Biochemist: The target is a BolA family transcriptional regulator from Halomicrobium, possibly one domain of it.
Target sequence: MDTDEIERLIEAGIDGADATVTISHGTAEDDHYAARVVAPAFEGESLVDRHQRVYDALDGHMTTDIHAIEIETYTPGEAD
Starting antibody, heavy then light variable domain, each numbered sequentially from its first residue: VH: DVQLQESGPGLVKPSQSLSLTCTVTGYSITGEDLWNWIRQFPGNELEWMGYIAYDGETQYNPSLKSRISITRDTSKNQFFLQLNPVTTEDTATYYCARLSLTGIYLDYWGQGTLVTVSA VL: DIKMTQSPSLMSASPGEKVTMTCSASSSVKYFYWYQQKPRSSPKPWIYLTSNLASGVPARFSGSGSGTSYSLTISSMEAEDAATYYCQQNNLHSSTFGAGTKLEIK

Predicted starting complex, target first:
């Protein structure tokens, strides 16, 4: 799956999100990714809840197209 | 590699407290994961008991909420289970396990420790 | 709480047979998993997020499902596949396991 498509899914599913997605290891055939997600929507949320938002945005793809995704989440204030 | 090892008394009397330690090596418990206790009853049924997150927040199985406490000592890279009071129905093999936030599954498990609750 | 019901509780298969076991949930689940357990061992992650094979799991295994209905399939049974398989749901705030399906080799 294209990293740009994953970024668009995260950004569509989380209001105001800026997502950067890369291949995390091996080849693209391994479908292992890393995501850095910055969103004002994370303000006041636990890190577990933030992870759940990202997984919810990828819901239809986590079963077939994405085998693993390492997720870092930040508010805009945390990213600076 | 991440390794988890349970330790604690194998025999506990009814109405007393069960206390177990999970010692984690190869990864910091303040890393980005959830540190779980799961138990398996003599009939092989698995029950998720709860976790302590990398940031210290806890979540408990509602069925255990009045009796369970999960804590940690980050300087020793350990987390703990306390179940109080216990009955003979708490006899089980107790596992500690890491829930990876990368795939939301329990990827590393300890070997398990049998705890028998009897008079 | 979401109840996970596995069927059958016990089954047997000869080498080469196709095996299918099921897991149903009392309400729609978000994240669904399978674990394999052999005697005197801890459970092992087997299939994560419905259909992804964990590291080292043979390609003859597959998982499918959505909502409340999920299945694990072995395209061709091998002796090493004899084990108990547990389904699990997780929403990062709670988790529930099924009672298991014990799979024996004939």
């Amino acid at each position: 799956m294209d990293t740009d498509e994953i970024e668009r899914l995260i950004e569509a599913g989380i209001d105001g999100a800026d997502a950067t997605v890369t291949i995390s290891h091996g080849t693209a055939e391994d479908d292992h990714y890393a995501a850095r997600v910055v969103a004002p929507a994370f303000e006041g949320e636990s890190l577990v809840d933030r992870h759940q938002r990202v997984y919810d945005a990828l819901d239809g793809h986590m079963t077939t197209d994405i085998h693993a995704i390492e997720i870092e989440t930040y508010t805009p204030g945390e990213a600076d | 590699d991440v390794q988890l090892q349970e330790s604690g008394p194998g025999l506990v009397k009814p109405s007393q407290s069960l206390s177990l330690t999970c010692t984690v090596t190869g990864y910091s418990i303040t890393g980005e994961d959830l540190w779980n206790w799961i138990r398996q009853f003599p009939g092989n049924e698995l029950e998720w008991m709860g976790y302590i997150a990398y940031d210290g927040e806890t979540q408990y199985n509602p069925s255990l909420k009045s009796r369970i406490s999960i804590t940690r000592d980050t300087s020793k890279n350990q987390f703990f289970l306390q179940l109080n009071p216990v009955t003979t129905e708490d006899t089980a093999t107790y596992y500690c396990a890491r829930l990876s936030l990368t795939g939301i599954y329990l990827d590393y498990w300890g070997q398990g420790t049998l705890v028998t609750v009897s008079a | 709480d979401i109840k996970m019901t596995q069927s059958p509780s016990l089954m047997s298969a000869s080498p080469g047979e196709k095996v299918t076991m099921t897991c149903s949930a009392s309400s729609s689940v978000k994240y669904f998993y399978w674990y394999q357990q052999k005697p005197r061992s801890s459970p092992k992650p087997w299939i994560y997020l419905t259909s992804n094979l964990a590291s080292g799991v043979p390609a003859r295994f597959s998982g499918s499902g959505s909502g409340t209905s999920y299945s694990l399939t072995i395209s061709s049974m091998e002796a090493e596949d004899a084990a108990t398989y547990y389904c699990q749901q997780n929403n990062l705030h709670s988790s529930t396991f099924g009672a298991g399906t014990k799979l024996e080799i004939k």
Every structure and every outcome we discuss comes from computer prediction; no assay has measured any of this binding.

Biochemist: Start with the mutant heavy Ile104Asp + light Lys30Ser + light Thr50Ile. The first change is in the third heavy-chain loop, the others in the first and second light-chain loops. How does it compare with the starting antibody?

Structural biologist: Predicted binding is weaker, so the starting antibody remains the parent sequence. Neither version gives a pose reliable enough to assign contacts. The target is rich in acidic residues, so exchanging a greasy isoleucine for a negative aspartate may be unhelpful, but that is only an inference, and the three changes cannot be separated.

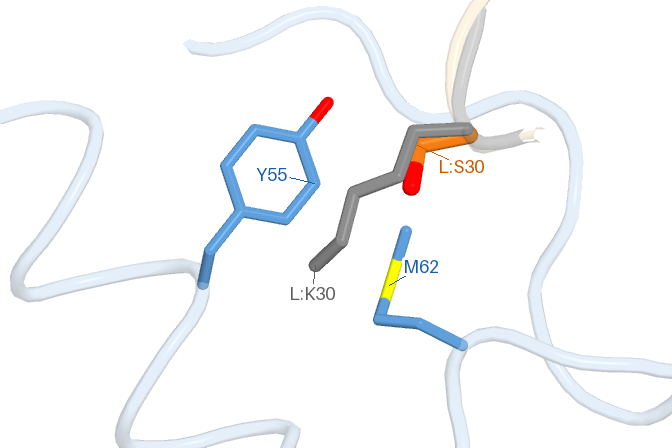
Light Lys30Ser, with the old side chain gray, the new one orange, and target residues Tyr55 and Met62 blue; the old binder is laid onto the new pose. These views use one predicted model apiece and draw its polar contacts as dashes; the text counts only contacts that most of the models share.

Biochemist: Next, three neighbours in the second heavy-chain loop: Ala53Leu + Tyr54Met + Asp55Asn. This trades an aromatic ring for a flexible greasy chain and removes a negative charge.

Structural biologist: Predicted binding is about the same, and the parent sequence stays as it was. The model still does not settle on a trustworthy pose, before or after, so no contact can explain the result. Gains and losses among the three could also be cancelling out.

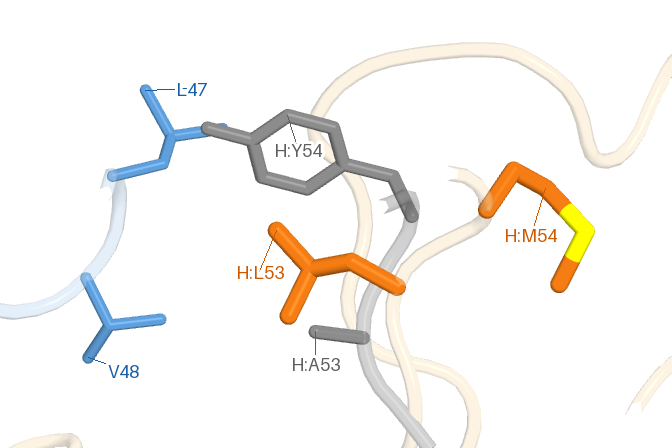
Heavy Ala53Leu and Tyr54Met, shown with target residues Leu47 and Val48.

Biochemist: What about heavy Tyr51Thr + light Tyr31Asn? Each replaces a large aromatic side chain with a smaller polar one, in the second heavy-chain loop and the first light-chain loop.

Structural biologist: The mutant is predicted to impair binding, and the parent sequence is kept. With no dependable pose on either side, the contacts are silent. One inference is that losing two tyrosines, which can offer both a ring and a hydroxyl, leaves less surface for the target. Which loss matters more is unknown.

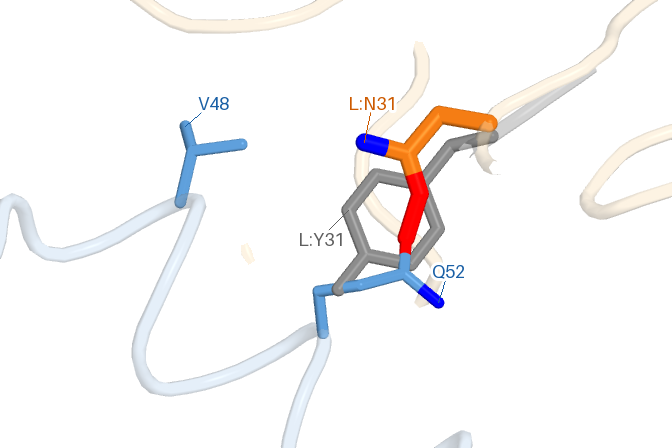
Light Tyr31Asn, with target residues Val48 and Gln52; the old binder is laid onto the new pose.

Biochemist: Now heavy Tyr54Trp + Thr102Ser. The first enlarges an aromatic side chain in the second loop; the second trims a methyl group in the third.

Structural biologist: The modelled interface improves, and both changes enter the parent sequence. A pose with assignable contacts now appears. Heavy Trp54 lies against the target's Leu47, Val48 and His51, on a helix. Heavy Ser102 pairs backbone to backbone with Ile69 on a strand and rests against Glu70. The broad tryptophan ring probably suits that partly greasy helix surface, though the pair was tested together.

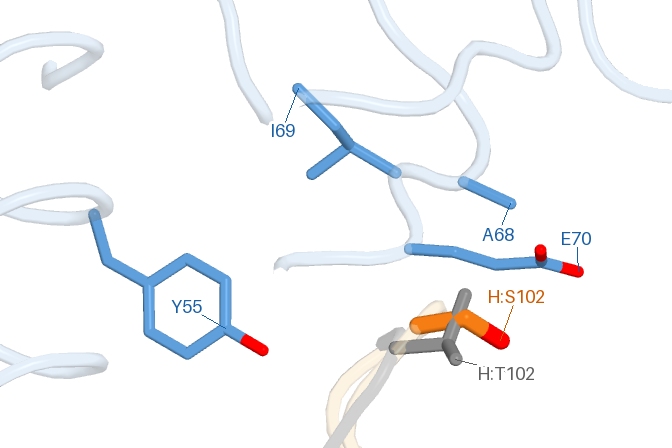
Heavy Thr102Ser, with target residues Tyr55, Ala68, Ile69 and Glu70.

Biochemist: From that parent sequence, consider heavy Tyr51Arg + heavy Ser102Leu + light Lys30Arg. That puts in two arginines and a bulky greasy side chain.

Structural biologist: Predicted binding is much weaker, so none of the three is kept. In the parent, heavy Tyr51 only grazes Val48, heavy Ser102 has its backbone pairing with Ile69 and its contact with Glu70, and light Lys30 forms a salt bridge with Asp56. In the mutant the reliable pose is gone, and these contacts with it. Light Lys30Arg preserves the positive charge, so bulky leucine beside Glu70 is a likelier problem, but the set does not isolate it.

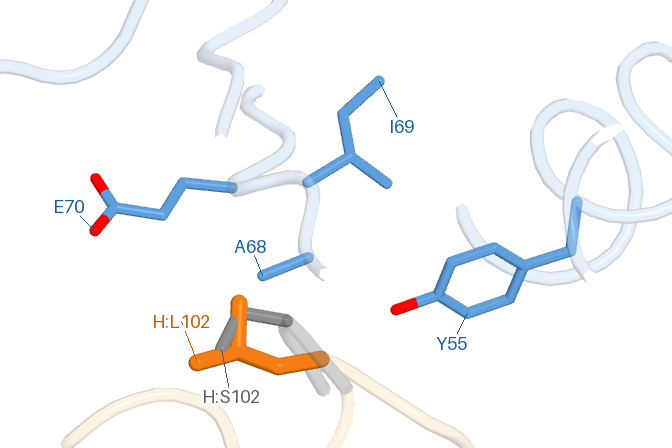
Heavy Ser102Leu, with target residues Tyr55, Ala68, Ile69 and Glu70.

Biochemist: Heavy Trp54Tyr + Ser102Val is next. It restores the original tyrosine at 54 and tries a branched greasy residue at 102.

Structural biologist: The modelled interface deteriorates, and the parent sequence keeps Trp54 and Ser102. Again the pose becomes unreliable, taking with it the tryptophan's contacts with Leu47, Val48 and His51 and the serine's with Ile69 and Glu70. A smaller ring at 54 and a greasy side chain near charged Glu70 are both plausible causes; the mutant cannot say which dominates.

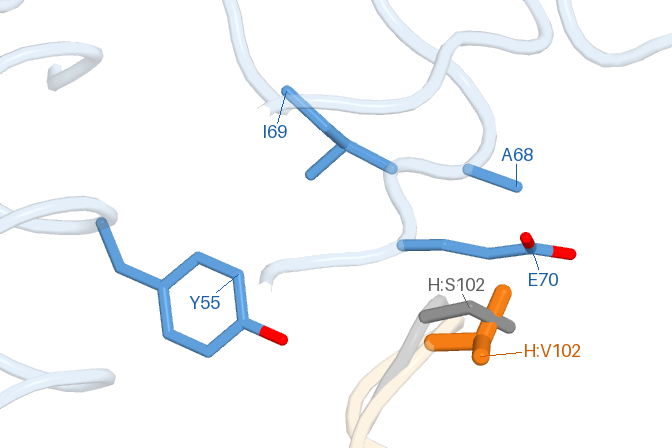
Heavy Ser102Val, with target residues Tyr55, Ala68, Ile69 and Glu70.

Biochemist: How does heavy Gln59Asn + Gly103Gln fare? One shortens an amide side chain in the second loop, and the other gives a bare glycine in the third loop a long polar one.

Structural biologist: Predicted binding is stronger, and both changes are carried forward. Heavy residue 59 has no lasting contact with the target in either version. At 103, glycine only brushes His67, whereas glutamine lies along Ala68. The longer side chain probably covers more of the strand. The gain comes despite lost hydrogen bonds from three light-chain residues: Tyr48 to the backbone of His67, Ser51 to the backbone of Thr63, and Asn52 to His67.

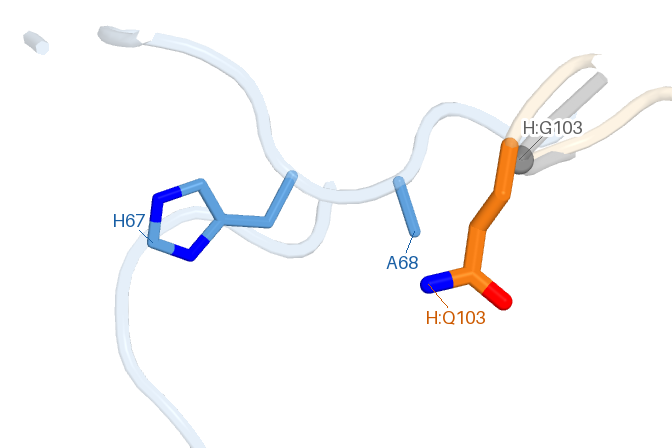
Heavy Gly103Gln, with target residues His67 and Ala68.

Biochemist: Then heavy Asp55Asn + Ser102His: a charge removed in the second loop, and a larger, ring-bearing side chain in the third.

Structural biologist: The mutant is predicted to impair binding, and the parent sequence is unchanged. Locally, little moves: residue 55 still touches Leu47, and residue 102 still pairs with Ile69 and meets Glu70. Elsewhere, heavy Ile104 loses Met62 and light Tyr31 loses its hydrogen bond to Gln52, while light Lys30 gains a salt bridge with Asp59, light Tyr31 reaches Met62 and light Leu92 reaches Val48. These mixed shifts do not clearly explain the result.

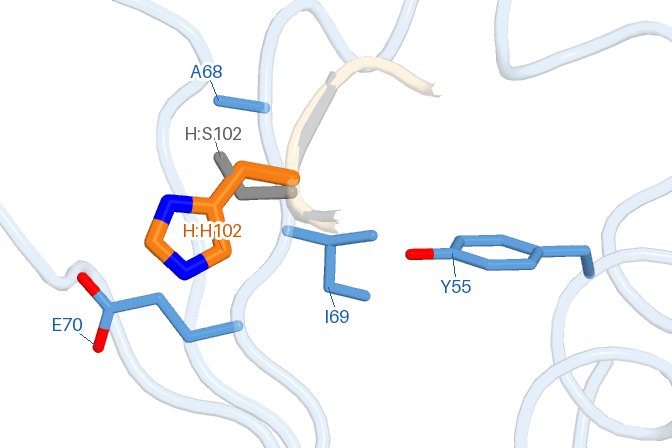
Heavy Ser102His, with target residues Tyr55, Ala68, Ile69 and Glu70.

Biochemist: Heavy Leu34Thr + light Ser51Tyr + light Leu92Ile spreads its changes across three loops. The last one merely moves a methyl branch.

Structural biologist: Predicted binding is much weaker, so the parent sequence stands. Heavy residue 34 grazes Val48 either way, and light Tyr51 loses serine's light touch on Thr63. Light Ile92 actually gains neighbours, adding Val48 and His51 to Gln52 and Tyr55, and light Lys30 gains a salt bridge with Asp59. Against that, heavy Ile104 loses Met62 and light Tyr31 its hydrogen bond to Gln52. The contacts do not account for so large a drop.

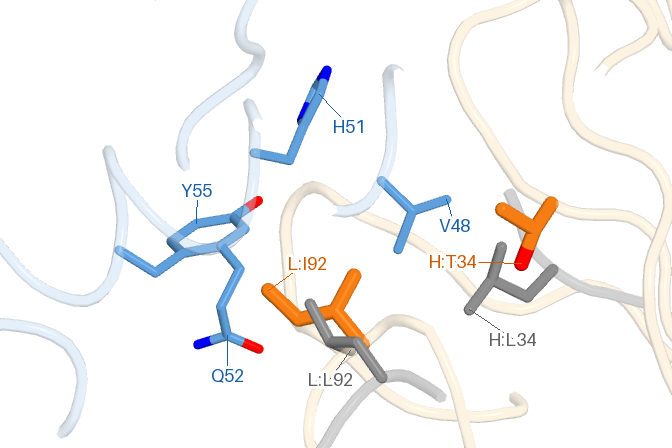
Light Leu92Ile and heavy Leu34Thr, with target residues Val48, His51, Gln52 and Tyr55.

Biochemist: Take heavy Ile104Leu + light Lys30Ser. One is a subtle reshaping of a greasy side chain; the other removes a positive charge.

Structural biologist: Predicted binding is essentially level, and neither change is adopted. Heavy Leu104 covers Tyr55 and Met62 just as isoleucine does. Light Ser30 gives up lysine's salt bridge with Asp56 for a faint touch on Thr63. Meanwhile light Asn52 gains a hydrogen bond to His67, and light Leu92 reaches Val48 and His51, which may offset the lost charge pair.

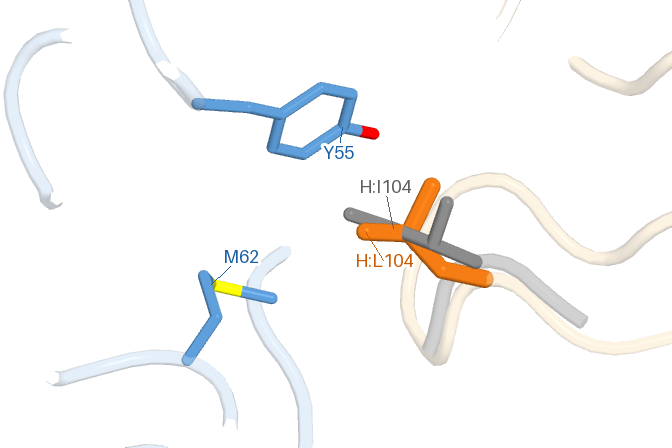
Heavy Ile104Leu, with target residues Tyr55 and Met62.

Biochemist: Next is heavy Asp55Arg + Ile104Pro, a reversal of charge in the second loop and a compact, rigid residue in the third.

Structural biologist: The modelled interface deteriorates badly, and the parent sequence is retained. Heavy Arg55 still touches Leu47, but heavy Pro104 keeps only Tyr55 and loses Met62. Less greasy cover over Met62 may be part of the cause. New contacts do not rescue the mutant: heavy Gln103 hydrogen-bonds to the backbone of His67, light Leu92 meets His51, and light His93 meets Asp49.

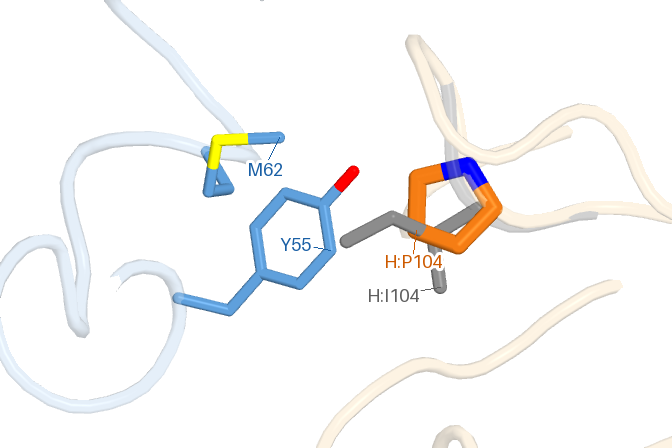
Heavy Ile104Pro, with target residues Tyr55 and Met62.

Biochemist: In the first light-chain loop, what do Lys30Trp + Tyr31Asn do together? The ring effectively moves one position along, and the positive charge goes.

Structural biologist: Predicted binding is weaker, and the parent sequence keeps both original residues. Light Trp30 lies over Tyr55 and Met62 but cannot replace lysine's salt bridge with Asp56. Light Asn31 loses tyrosine's hydrogen bond to Gln52. Those lost polar contacts may outweigh the new aromatic one. Heavy Leu101 also leaves His51, while light Asn52 gains a hydrogen bond to His67 and light Leu92 gains Val48 and His51.

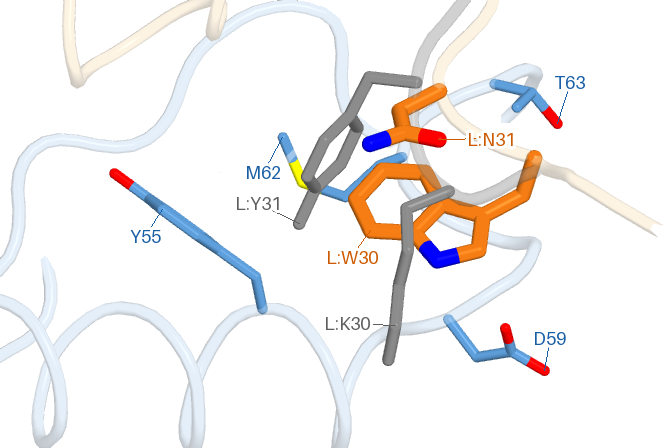
Light Lys30Trp and Tyr31Asn, with target residues Tyr55, Asp59, Met62 and Thr63; the old binder is laid onto the new pose.

Biochemist: And heavy Ile104Phe + light Asn52Tyr, which places a large ring in each chain?

Structural biologist: The mutant is predicted to impair binding; the parent sequence does not change. Light Tyr52 makes more contacts than asparagine, which hydrogen-bonds to the backbone of Thr63: it lies against Thr63 and His67 and hydrogen-bonds to His67 and the backbone of Thr64. Heavy Phe104, however, keeps Tyr55 and loses Met62, perhaps because the ring fits less well there. Light Tyr31 also trades its bond to Gln52 for one to the backbone of Tyr55, and touches Met62, while light Leu92 gains Val48.

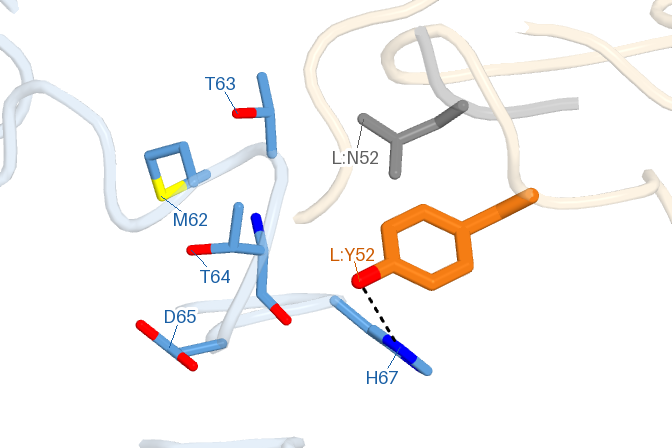
Light Asn52Tyr, with target residues Met62, Thr63, Thr64, Asp65 and His67.

Biochemist: Heavy Asp55Ser + Ile104Leu revisits two positions, with a small neutral residue at 55 and leucine at 104.

Structural biologist: Predicted binding is stronger, and both changes join the parent sequence. Heavy Ser55 still touches Leu47, and heavy Leu104 still covers Tyr55 and Met62. Heavy Glu57 gains contact with Val48, while light Tyr31 loses its hydrogen bond to Gln52. The contacts only hint at a reason. Removing the charge of Asp55 cannot be a sufficient one, since the asparagine and arginine mutants remove it too.

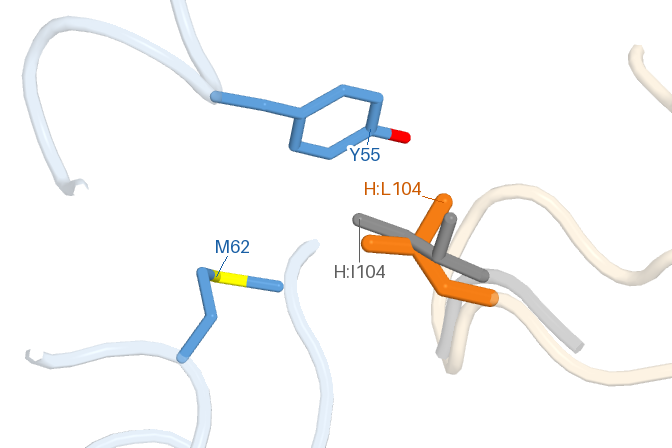
Heavy Ile104Leu, with target residues Tyr55 and Met62.

Biochemist: Consider heavy Tyr51Ser + light Asn52Asp. The second swaps an amide for an acid of nearly the same size.

Structural biologist: The modelled interface deteriorates, and the parent sequence stays. Light Asn52 hydrogen-bonds to His67 and the backbone of Thr63; aspartate only skims both residues. The neutral amide seems the better partner here. Heavy Ser51 loses tyrosine's faint touch on Val48, and heavy Glu32 loses its hydrogen bond to His51, so the blame may be shared.

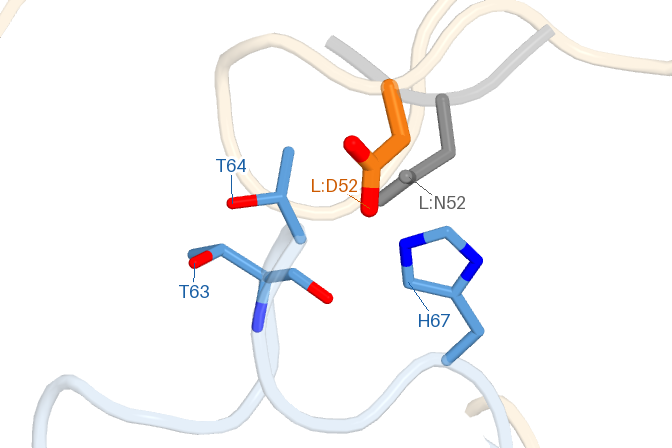
Light Asn52Asp, with target residues Thr63, Thr64 and His67.

Biochemist: Now heavy Thr58Ile + light Asn90Gly + light His93Tyr, the last two in the third light-chain loop.

Structural biologist: The mutant is predicted to improve binding, and all three changes are carried forward. Heavy 58 and light 90 have no lasting target contact before or after. Light Tyr93 keeps histidine's hydrogen bond to Asp49 and also lies against Gln52. Its larger ring probably allows that added contact, though the other two changes may contribute indirectly.

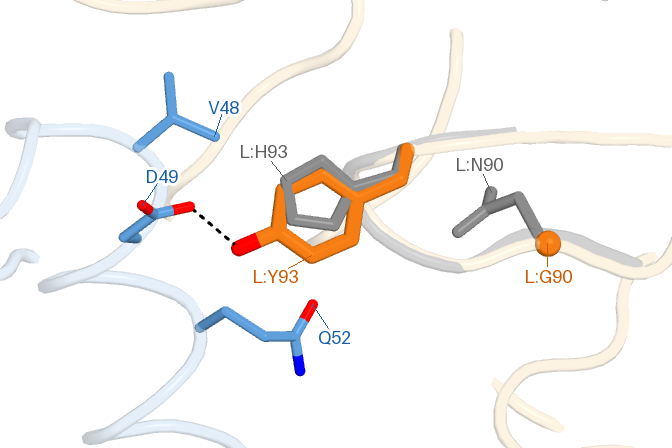
Light His93Tyr and Asn90Gly, with target residues Val48, Asp49 and Gln52.

Biochemist: Light Lys30Ser returns, this time with light Ala54Val, a slightly larger greasy residue in the second loop.

Structural biologist: Predicted binding hardly differs, and the parent sequence is kept. Light Ser30 loses the salt bridge with Asp56 and gains nothing lasting, while residue 54 does not engage the target in either form. The salt bridge, probably exposed to water, may add little.

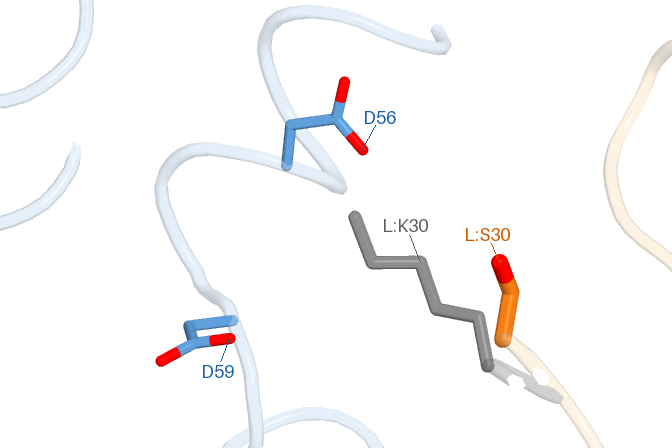
Light Lys30Ser, with target residues Asp56 and Asp59.

Biochemist: Finally, heavy Trp54Leu + light Tyr93Thr, which removes an aromatic ring from each chain?

Structural biologist: Predicted binding is far weaker, and both changes are rejected. Heavy Leu54 keeps Leu47 but loses Val48 and His51. Light Thr93 loses both the hydrogen bond to Asp49 and the contact with Gln52. Two smaller side chains probably leave much of the helix uncovered. Heavy Glu32 also loses its bond to His51, heavy Ser55 its contact with Leu47, and heavy Leu104 its contact with Met62.

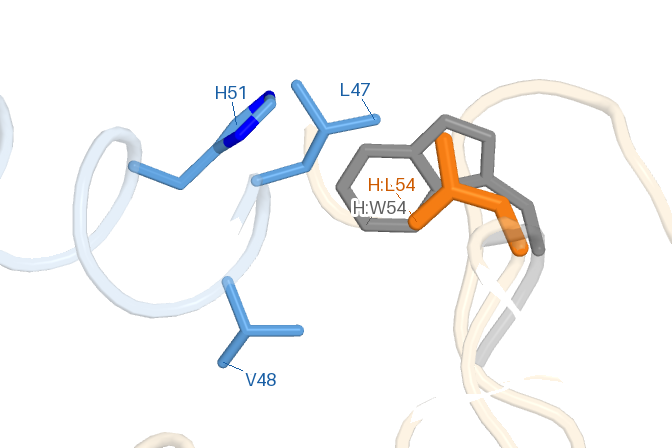
Heavy Trp54Leu, with target residues Leu47, Val48 and His51.

Biochemist: So which sequence is the overall best?

Structural biologist: The parent sequence left by the Thr58Ile + Asn90Gly + His93Tyr mutant. Its predicted binding is far stronger than the starting antibody's, and its modelled pose is a confident one.
Final antibody, heavy then light: VH: DVQLQESGPGLVKPSQSLSLTCTVTGYSITGEDLWNWIRQFPGNELEWMGYIAWSGEINYNPSLKSRISITRDTSKNQFFLQLNPVTTEDTATYYCARLSLSQLYLDYWGQGTLVTVSA VL: DIKMTQSPSLMSASPGEKVTMTCSASSSVKYFYWYQQKPRSSPKPWIYLTSNLASGVPARFSGSGSGTSYSLTISSMEAEDAATYYCQQGNLYSSTFGAGTKLEIK

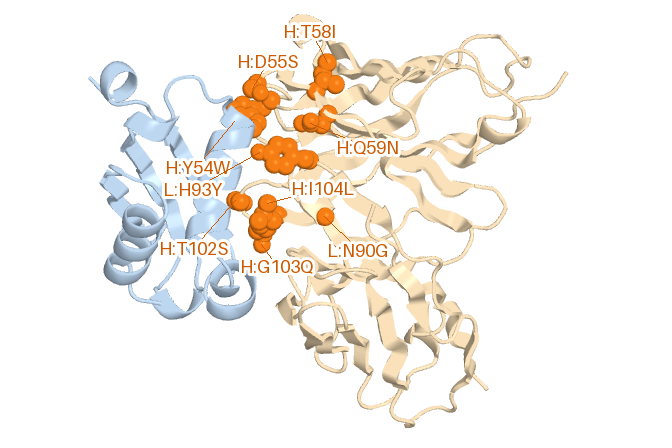
The whole final complex, target pale blue and binder pale orange, with the side chains that differ from the start as orange spheres.

Biochemist: What does this target want from a binder?

Structural biologist: The predictions favor a broad aromatic at heavy 54, over Leu47, Val48 and His51; tyrosine and leucine both fare worse there, though always alongside another change. Heavy 102 favors small serine, its backbone paired with Ile69; leucine, valine and histidine all sit in weaker mutants. Heavy 103 suits a long polar side chain along Ala68. Heavy 104 wants a mid-sized greasy residue over Tyr55 and Met62, and the mutants with aspartate, proline or phenylalanine do worse.

In the light chain, keep neutral Asn52 near Thr63 and His67, Leu92 against the helix, and Tyr93 for Asp49 and Gln52. Lys30 pairs with Asp56 but looks optional, since serine twice costs almost nothing. Heavy Tyr51 touches little, yet every mutant replacing it is weaker.

Avoid shrinking the aromatics that cover the helix, placing bulk at heavy 102, or adding acid at heavy 104 or light 52. Do not simply count contacts either: some mutants gain several and are still predicted to bind less well. Most changes were tested in company, so these are leanings for single positions, not proofs.